Target, Gp35 from unclassified Caudoviricetes: MPRKSEGAGSKLPPFFDRQKFLHQTRNMTQMEVAEVIGKSQSYISYIKSGKVEILTNDVTPLINQGFGRAEDYINEKYL

Starting binder, a nanobody (VHH): EVQLVESGGGVVQPGGSLRLSCVASRIISGLGAMAWYRQTPGNQRDWLATILRSGNTNYADSVKGRFTVSRDNAKNTVYLQMNSLRPEDTALYYCRDVVKNYWGQGTLVTVSS

Predicted complex (target, then binder):
């Protein structure tokens, strides 16, 4: 499977849902989210704006620190 | 680079309380997200609690209501207040710097009658 790096709209919906991600991190600052997932604050901004697709490596650290479970991030189409 | 030292472990009877401390050194910009874990022989480290830079906290279900994590940023210290201790809480307790993924050496808690 190709990595989601094409830049244009994908044929399939993303595996992780952006709005669910924002909900699960709603009580965290952008810096705190970046710290927990091991990314930059600009990466979090790109998630918020939809410029990057949310990956397993972005979600797993949040789950590991008690911010939701896997199903709380997954696009409803895949549940 | 951060160095973490846990302390406050010991032997306590069931129903008792202990307060663990985790002191961080060589911190220039203060502590970010910090977490407590515990480990029994032959098992993986179990996550217990996380405290964010803001002071916001999350807990594992197994300790919720009994354990409280807190921080004192002026002292670069994180605490774990453990109440209503049970024999199954016997373990080696670790603090972790979540951002840098550094671990302390652990402090032993034994809950035994």

The site on Gp35 combines helical residues Met31, Glu32, Glu35, Val36, Asn64 and Gln65 with loop residues Asn27, Met28, Gly66 and Phe67. Numbering runs sequentially along each chain, without an antibody scheme.

All structures and outcomes here are computed, with no experimental measurements behind them. Each mutant carries substitutions in the binder's complementarity-determining regions (CDRs) and is compared with the template, the best design so far.

## Mutant 1: position 52

Does p.Leu52Ala weaken the interaction between binder and target?

Result: Yes, the predicted interaction is much weaker. In CDR2, Leu52 rests against target Met28, Glu32 and Phe67, whereas the alanine mutant cannot be placed reliably. A methyl group is probably too short to cover this largely nonpolar patch.

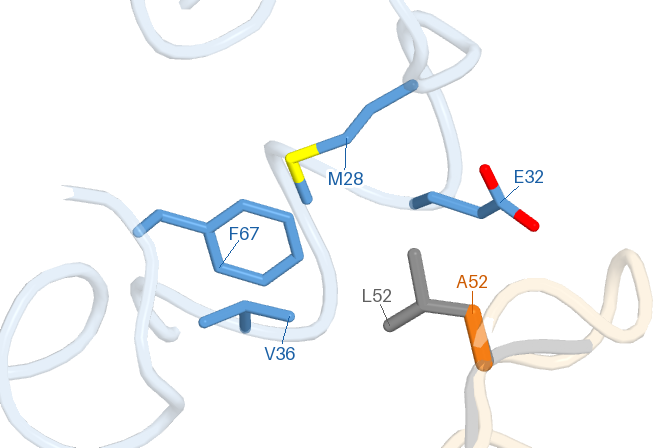
The p.Leu52Ala mutant overlaid on the template's pose, with the old side chain gray, the new one orange, and target Met28, Glu32, Val36 and Phe67 blue. Throughout, dashed lines are the polar contacts of just the one model drawn; only those that persist from model to model count as bonds in the text.

## Mutant 2: position 50

Is it correct that p.Thr50Asp outperforms the template in binding?

Result: No, it is predicted to underperform badly. Thr50 in CDR2 lies against target Gln65 and hydrogen-bonds to it. Aspartate leaves the binding arrangement uncertain, perhaps because burying its negative charge is costly.

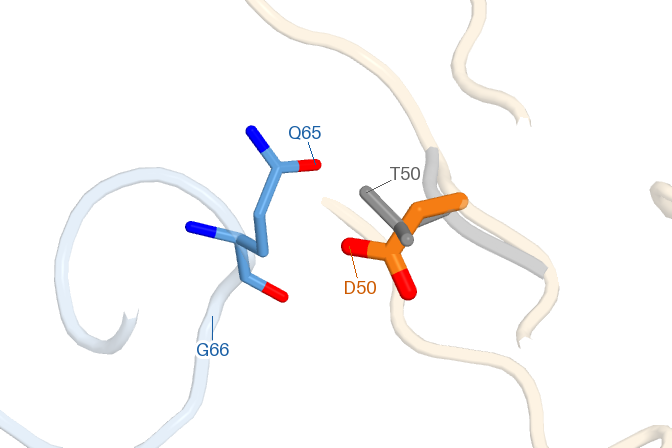
The p.Thr50Asp mutant overlaid on the template's pose, beside target Gln65 and Gly66.

## Mutant 3: position 50

Does p.Thr50Asn push affinity up or down?

Result: Sharply down, by prediction. Asparagine is neutral and could in principle replace threonine's hydrogen bond to target Gln65, yet no dependable complex emerges. Shape therefore seems to matter here even without a charge.

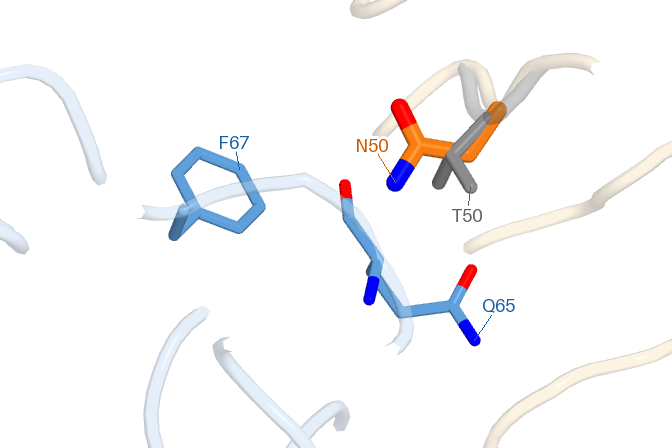
The p.Thr50Asn mutant overlaid on the template's pose, beside target Gln65 and Phe67.

## Mutant 4: position 53

Which binds more tightly, p.Arg53Ile or the template?

Result: The template, by a wide predicted margin. Arg53 in CDR2 forms a salt bridge with target Glu35. Isoleucine has neither the charge nor the reach for this, which may explain why the mutant's placement is unresolved.

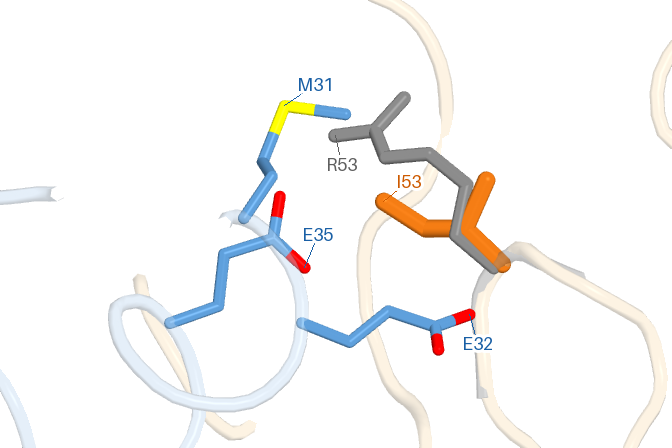
The p.Arg53Ile mutant overlaid on the template's pose, near target Met31, Glu32 and Glu35.

## Mutant 5: position 50

Does p.Thr50Ser weaken the interaction?

Result: Yes, the modelled interaction weakens. Serine keeps both the hydrogen bond and the packing with target Gln65, so the contacts do not explain the loss. Threonine's extra methyl may fill space or steady the hydroxyl.

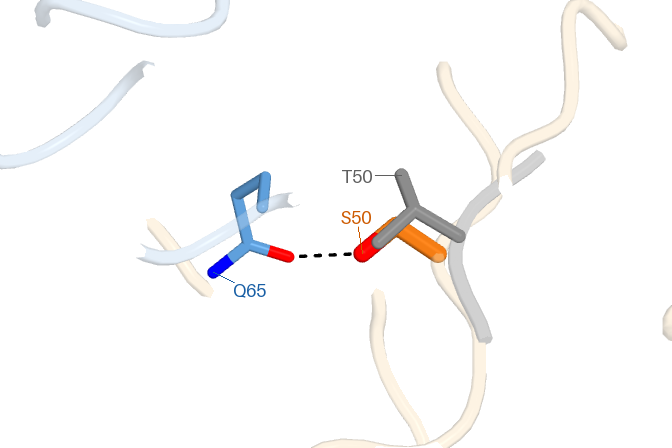
The p.Thr50Ser substitution beside target Gln65.

## Mutant 6: position 33

Is it correct that p.Ala33Val outperforms the template?

Result: Yes, it is predicted to bind better. Ala33 in CDR1 only grazes target Glu35 and Val36, while valine packs against Val36. The added methyl groups plausibly close a small hydrophobic gap. This mutant becomes the template.

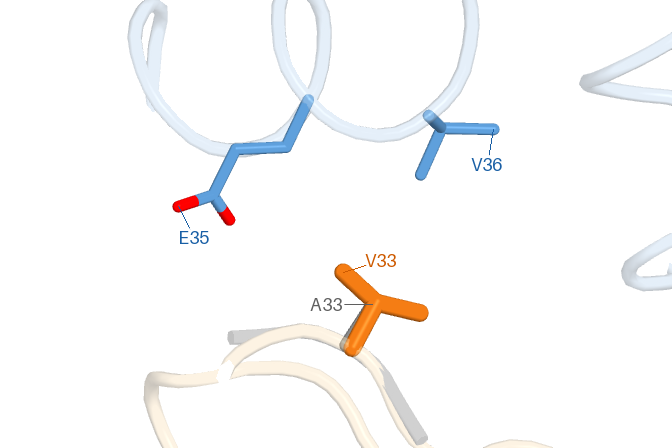
The p.Ala33Val substitution beside target Glu35 and Val36.

## Mutant 7: positions 33, 52, 53 and 58

Which way does p.Val33Ile/p.Leu52His/p.Arg53His/p.Asn58Leu move affinity?

Result: Predicted affinity goes far down. In the template, binder Val33 and Leu52 supply nonpolar packing, Arg53 pairs with target Glu35, and Asn58 hydrogen-bonds to the backbone of target Gln65. The mutant has no trustworthy pose. Histidines may poorly replace a hydrophobic group and a full charge, and leucine's side chain cannot hydrogen-bond, but no single substitution can be blamed.

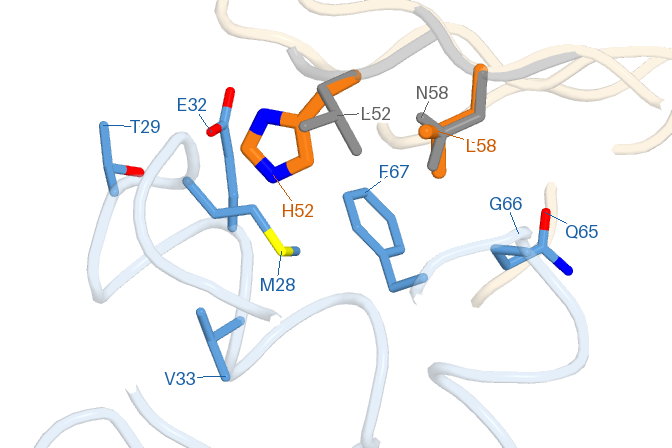
The p.Asn58Leu/p.Leu52His substitutions overlaid on the template's pose, with target residues including Met28, Glu32, Gln65, Gly66 and Phe67.

## Mutant 8: position 33

Comparing p.Val33Phe with the template, which binds more tightly?

Result: The template is expected to. Valine packs against target Val36, and phenylalanine also reaches Glu35 and Gln65. However, the binder's framework Tyr37 loses its hydrogen bond to Gln65. The ring may crowd that region, suggesting that position 33 suits moderate bulk.

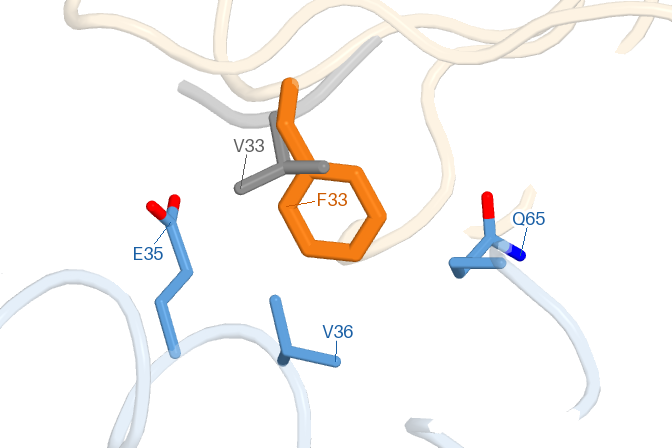
The p.Val33Phe substitution among target Glu35, Val36 and Gln65.

## Mutant 9: position 58

Does p.Asn58Met weaken the interaction?

Result: Yes, the computed weakening is large. Asn58 in CDR2 hydrogen-bonds to the backbone of target Gln65 and lies against Gly66 and Phe67. With methionine the complex is poorly defined, possibly because this loop's backbone needs a polar partner.

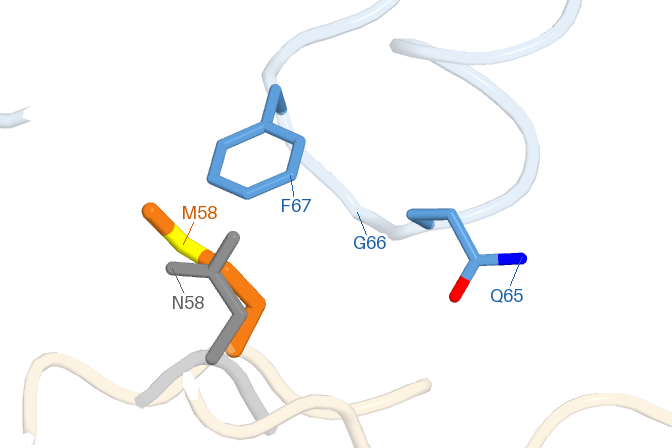
The p.Asn58Met substitution beside target Gln65, Gly66 and Phe67.

## Mutant 10: position 53

Is it fair to say that p.Arg53Leu outperforms the template?

Result: No, its predicted binding falls far short. Binder Arg53 has a backbone hydrogen bond with target Glu32 and a salt bridge with Glu35. Leucine, like isoleucine, yields no reliable arrangement, supporting the inference that this acidic patch favors positive charge.

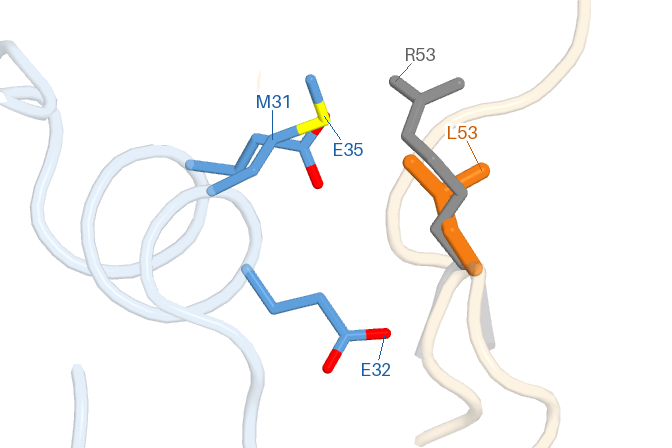
The p.Arg53Leu mutant overlaid on the template's pose, near target Met31, Glu32 and Glu35.

## Mutant 11: position 98

Does p.Val98Phe push affinity up or down?

Result: Sharply up, by prediction. Val98 in CDR3 packs only against target Gln65, while phenylalanine spans Glu35, Val36 and Gln65. Binder Val33 also gains packing with target Glu32 and Glu35 and a backbone hydrogen bond to Glu35.

The ring meets the same target residues as it does from position 33, but without costing Tyr37 its hydrogen bond, so there seems to be more room from this direction. This mutant becomes the template.

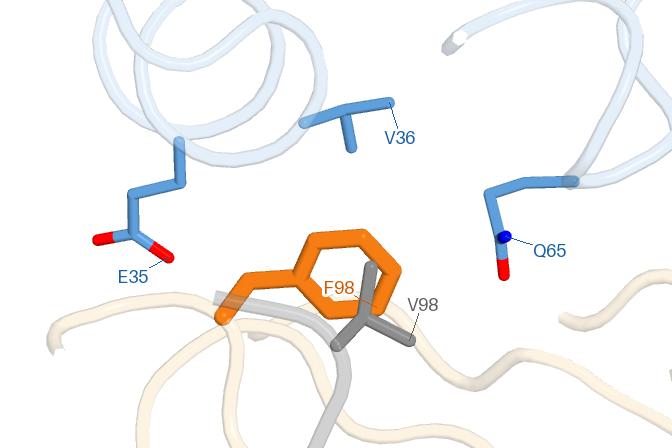
The p.Val98Phe substitution among target Glu35, Val36 and Gln65.

## Mutant 12: position 32

Which holds the target more tightly, p.Gly32Tyr or the template?

Result: The template, with a large computed advantage. Gly32 in CDR1 just brushes target Glu35, and tyrosine leaves the binder's position in doubt. The ring may not fit, or the loop may need glycine's flexibility.

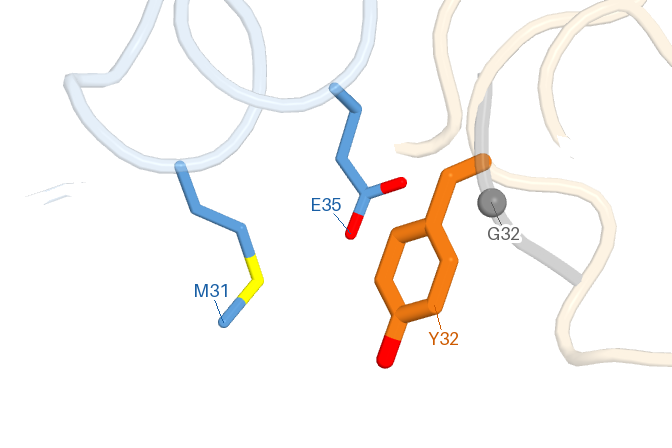
The p.Gly32Tyr substitution near target Met31 and Glu35.

## Mutant 13: positions 32, 33, 53 and 58

Does p.Gly32Ser/p.Val33Leu/p.Arg53His/p.Asn58His weaken the interaction?

Result: Yes, it is predicted to weaken greatly. The template's Gly32, Val33 and Arg53 face the target helix around Glu35, while Asn58 bonds to the backbone of target Gln65 and Gly66. The mutant's contacts cannot be assigned with confidence. Losing arginine's charge is a plausible cause, but the effects cannot be separated.

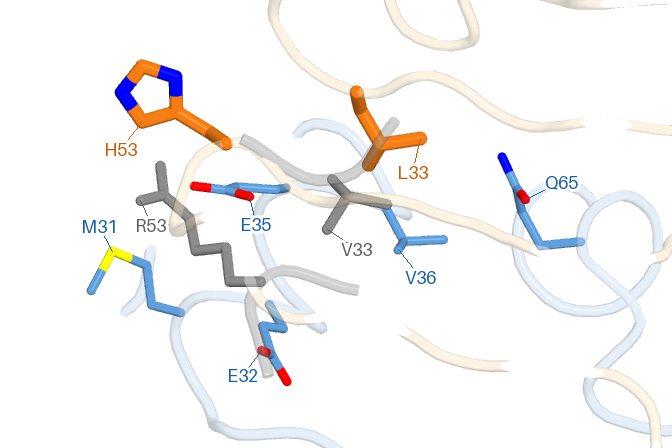
The p.Val33Leu/p.Arg53His substitutions with target Met31, Glu32, Glu35, Val36 and Gln65.

## Mutant 14: positions 30, 57, 99 and 100

Is it correct that p.Gly30Ser/p.Thr57Ala/p.Val99Ala/p.Lys100Arg outperforms the template?

Result: Yes, its modelled binding is better. Positions 30 (CDR1), 57 (CDR2) and 100 (CDR3) make no lasting target contact before or after, and Ala99 in CDR3 packs against target Glu35 as valine does.

Elsewhere, binder Arg53 gains a salt bridge with target Glu32 but stops packing against Met31. Binder Val33 loses its packing with Glu35, and Ser54 its backbone hydrogen bond to Glu32. The new charge pairing may outweigh these losses, though no one substitution can take credit. All four pass into the template.

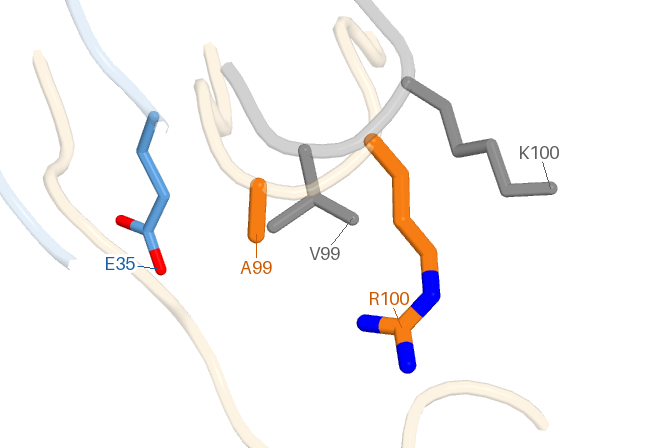
The p.Val99Ala/p.Lys100Arg substitutions with target Glu35.

## Mutant 15: position 54

Does p.Ser54Thr move affinity up or down?

Result: Neither direction, the prediction suggests. Although Ser54 in CDR2 hydrogen-bonds to target Glu32 in the starting binder, it now has no persistent contact, and neither does threonine. The extra methyl probably has little to act on. The template keeps serine.

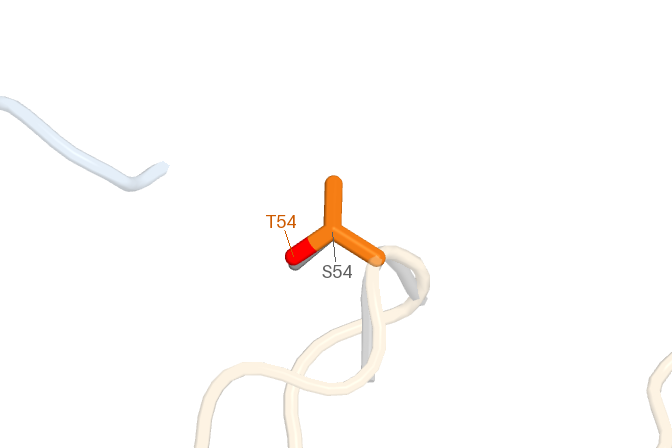
The p.Ser54Thr substitution, with no target residue near enough to draw.

## Mutant 16: positions 32, 50, 58 and 98

Which binds more tightly, p.Gly32Asp/p.Thr50Ser/p.Asn58Arg/p.Phe98Asn or the template?

Result: The template is predicted to bind far more tightly. No convincing complex emerges for the mutant, which replaces the Phe98 ring against target Val36 and the Asn58 amide at the target loop, and may put a repelling charge near target Glu35. Only p.Thr50Ser has a result of its own, unfavorable on an earlier template, so each substitution's share is unknown.

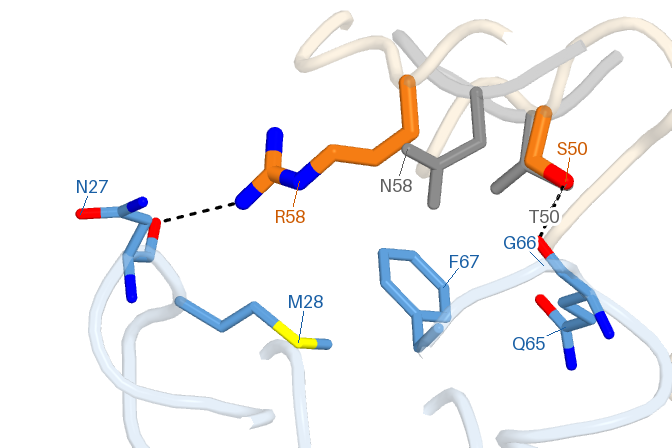
The p.Asn58Arg/p.Thr50Ser substitutions with target Asn27, Met28, Gln65, Gly66 and Phe67.

## The final design

Best binder overall: EVQLVESGGGVVQPGGSLRLSCVASRIISSLGVMAWYRQTPGNQRDWLATILRSGNANYADSVKGRFTVSRDNAKNTVYLQMNSLRPEDTALYYCRDFARNYWGQGTLVTVSS

It carries p.Gly30Ser/p.Ala33Val/p.Thr57Ala/p.Val98Phe/p.Val99Ala/p.Lys100Arg and is predicted to bind far better than the starting binder, with a confidently modelled interface.

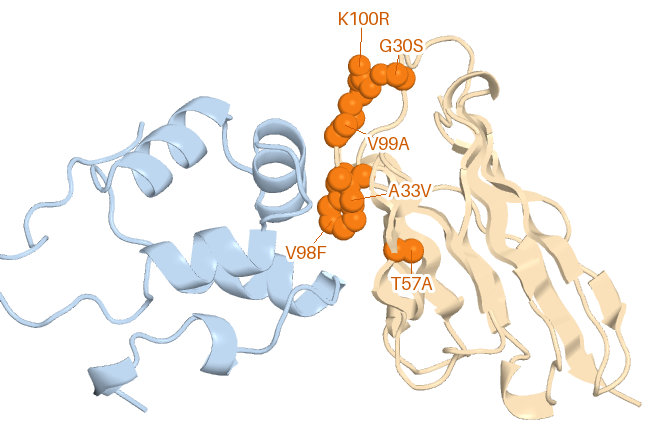
The whole final complex, with the target pale blue, the binder pale orange, and side chains that differ from the start as orange spheres.

## What does Gp35 want from a binder?

The predictions favor nonpolar side chains matched to the available space: binder Leu52 against target Met28 and Phe67, a compact Val33 against target Val36, and an aromatic Phe98 across target Glu35, Val36 and Gln65.

They also favor specific polar partners. Binder Arg53 pairs with target Glu32 and Glu35, and Asn58 bonds to the backbone of target Gln65 and Gly66. Binder Thr50 hydrogen-bonds to Gln65, as do framework Tyr37 and Trp47, neither of which is varied.

Binder positions 30, 54, 57, 99 and 100 appear to tolerate modest changes. The predictions argue against shrinking Leu52, making Arg53 or Asn58 nonpolar, exchanging Thr50 even for similar polar residues, or placing an aromatic ring at position 32 or 33.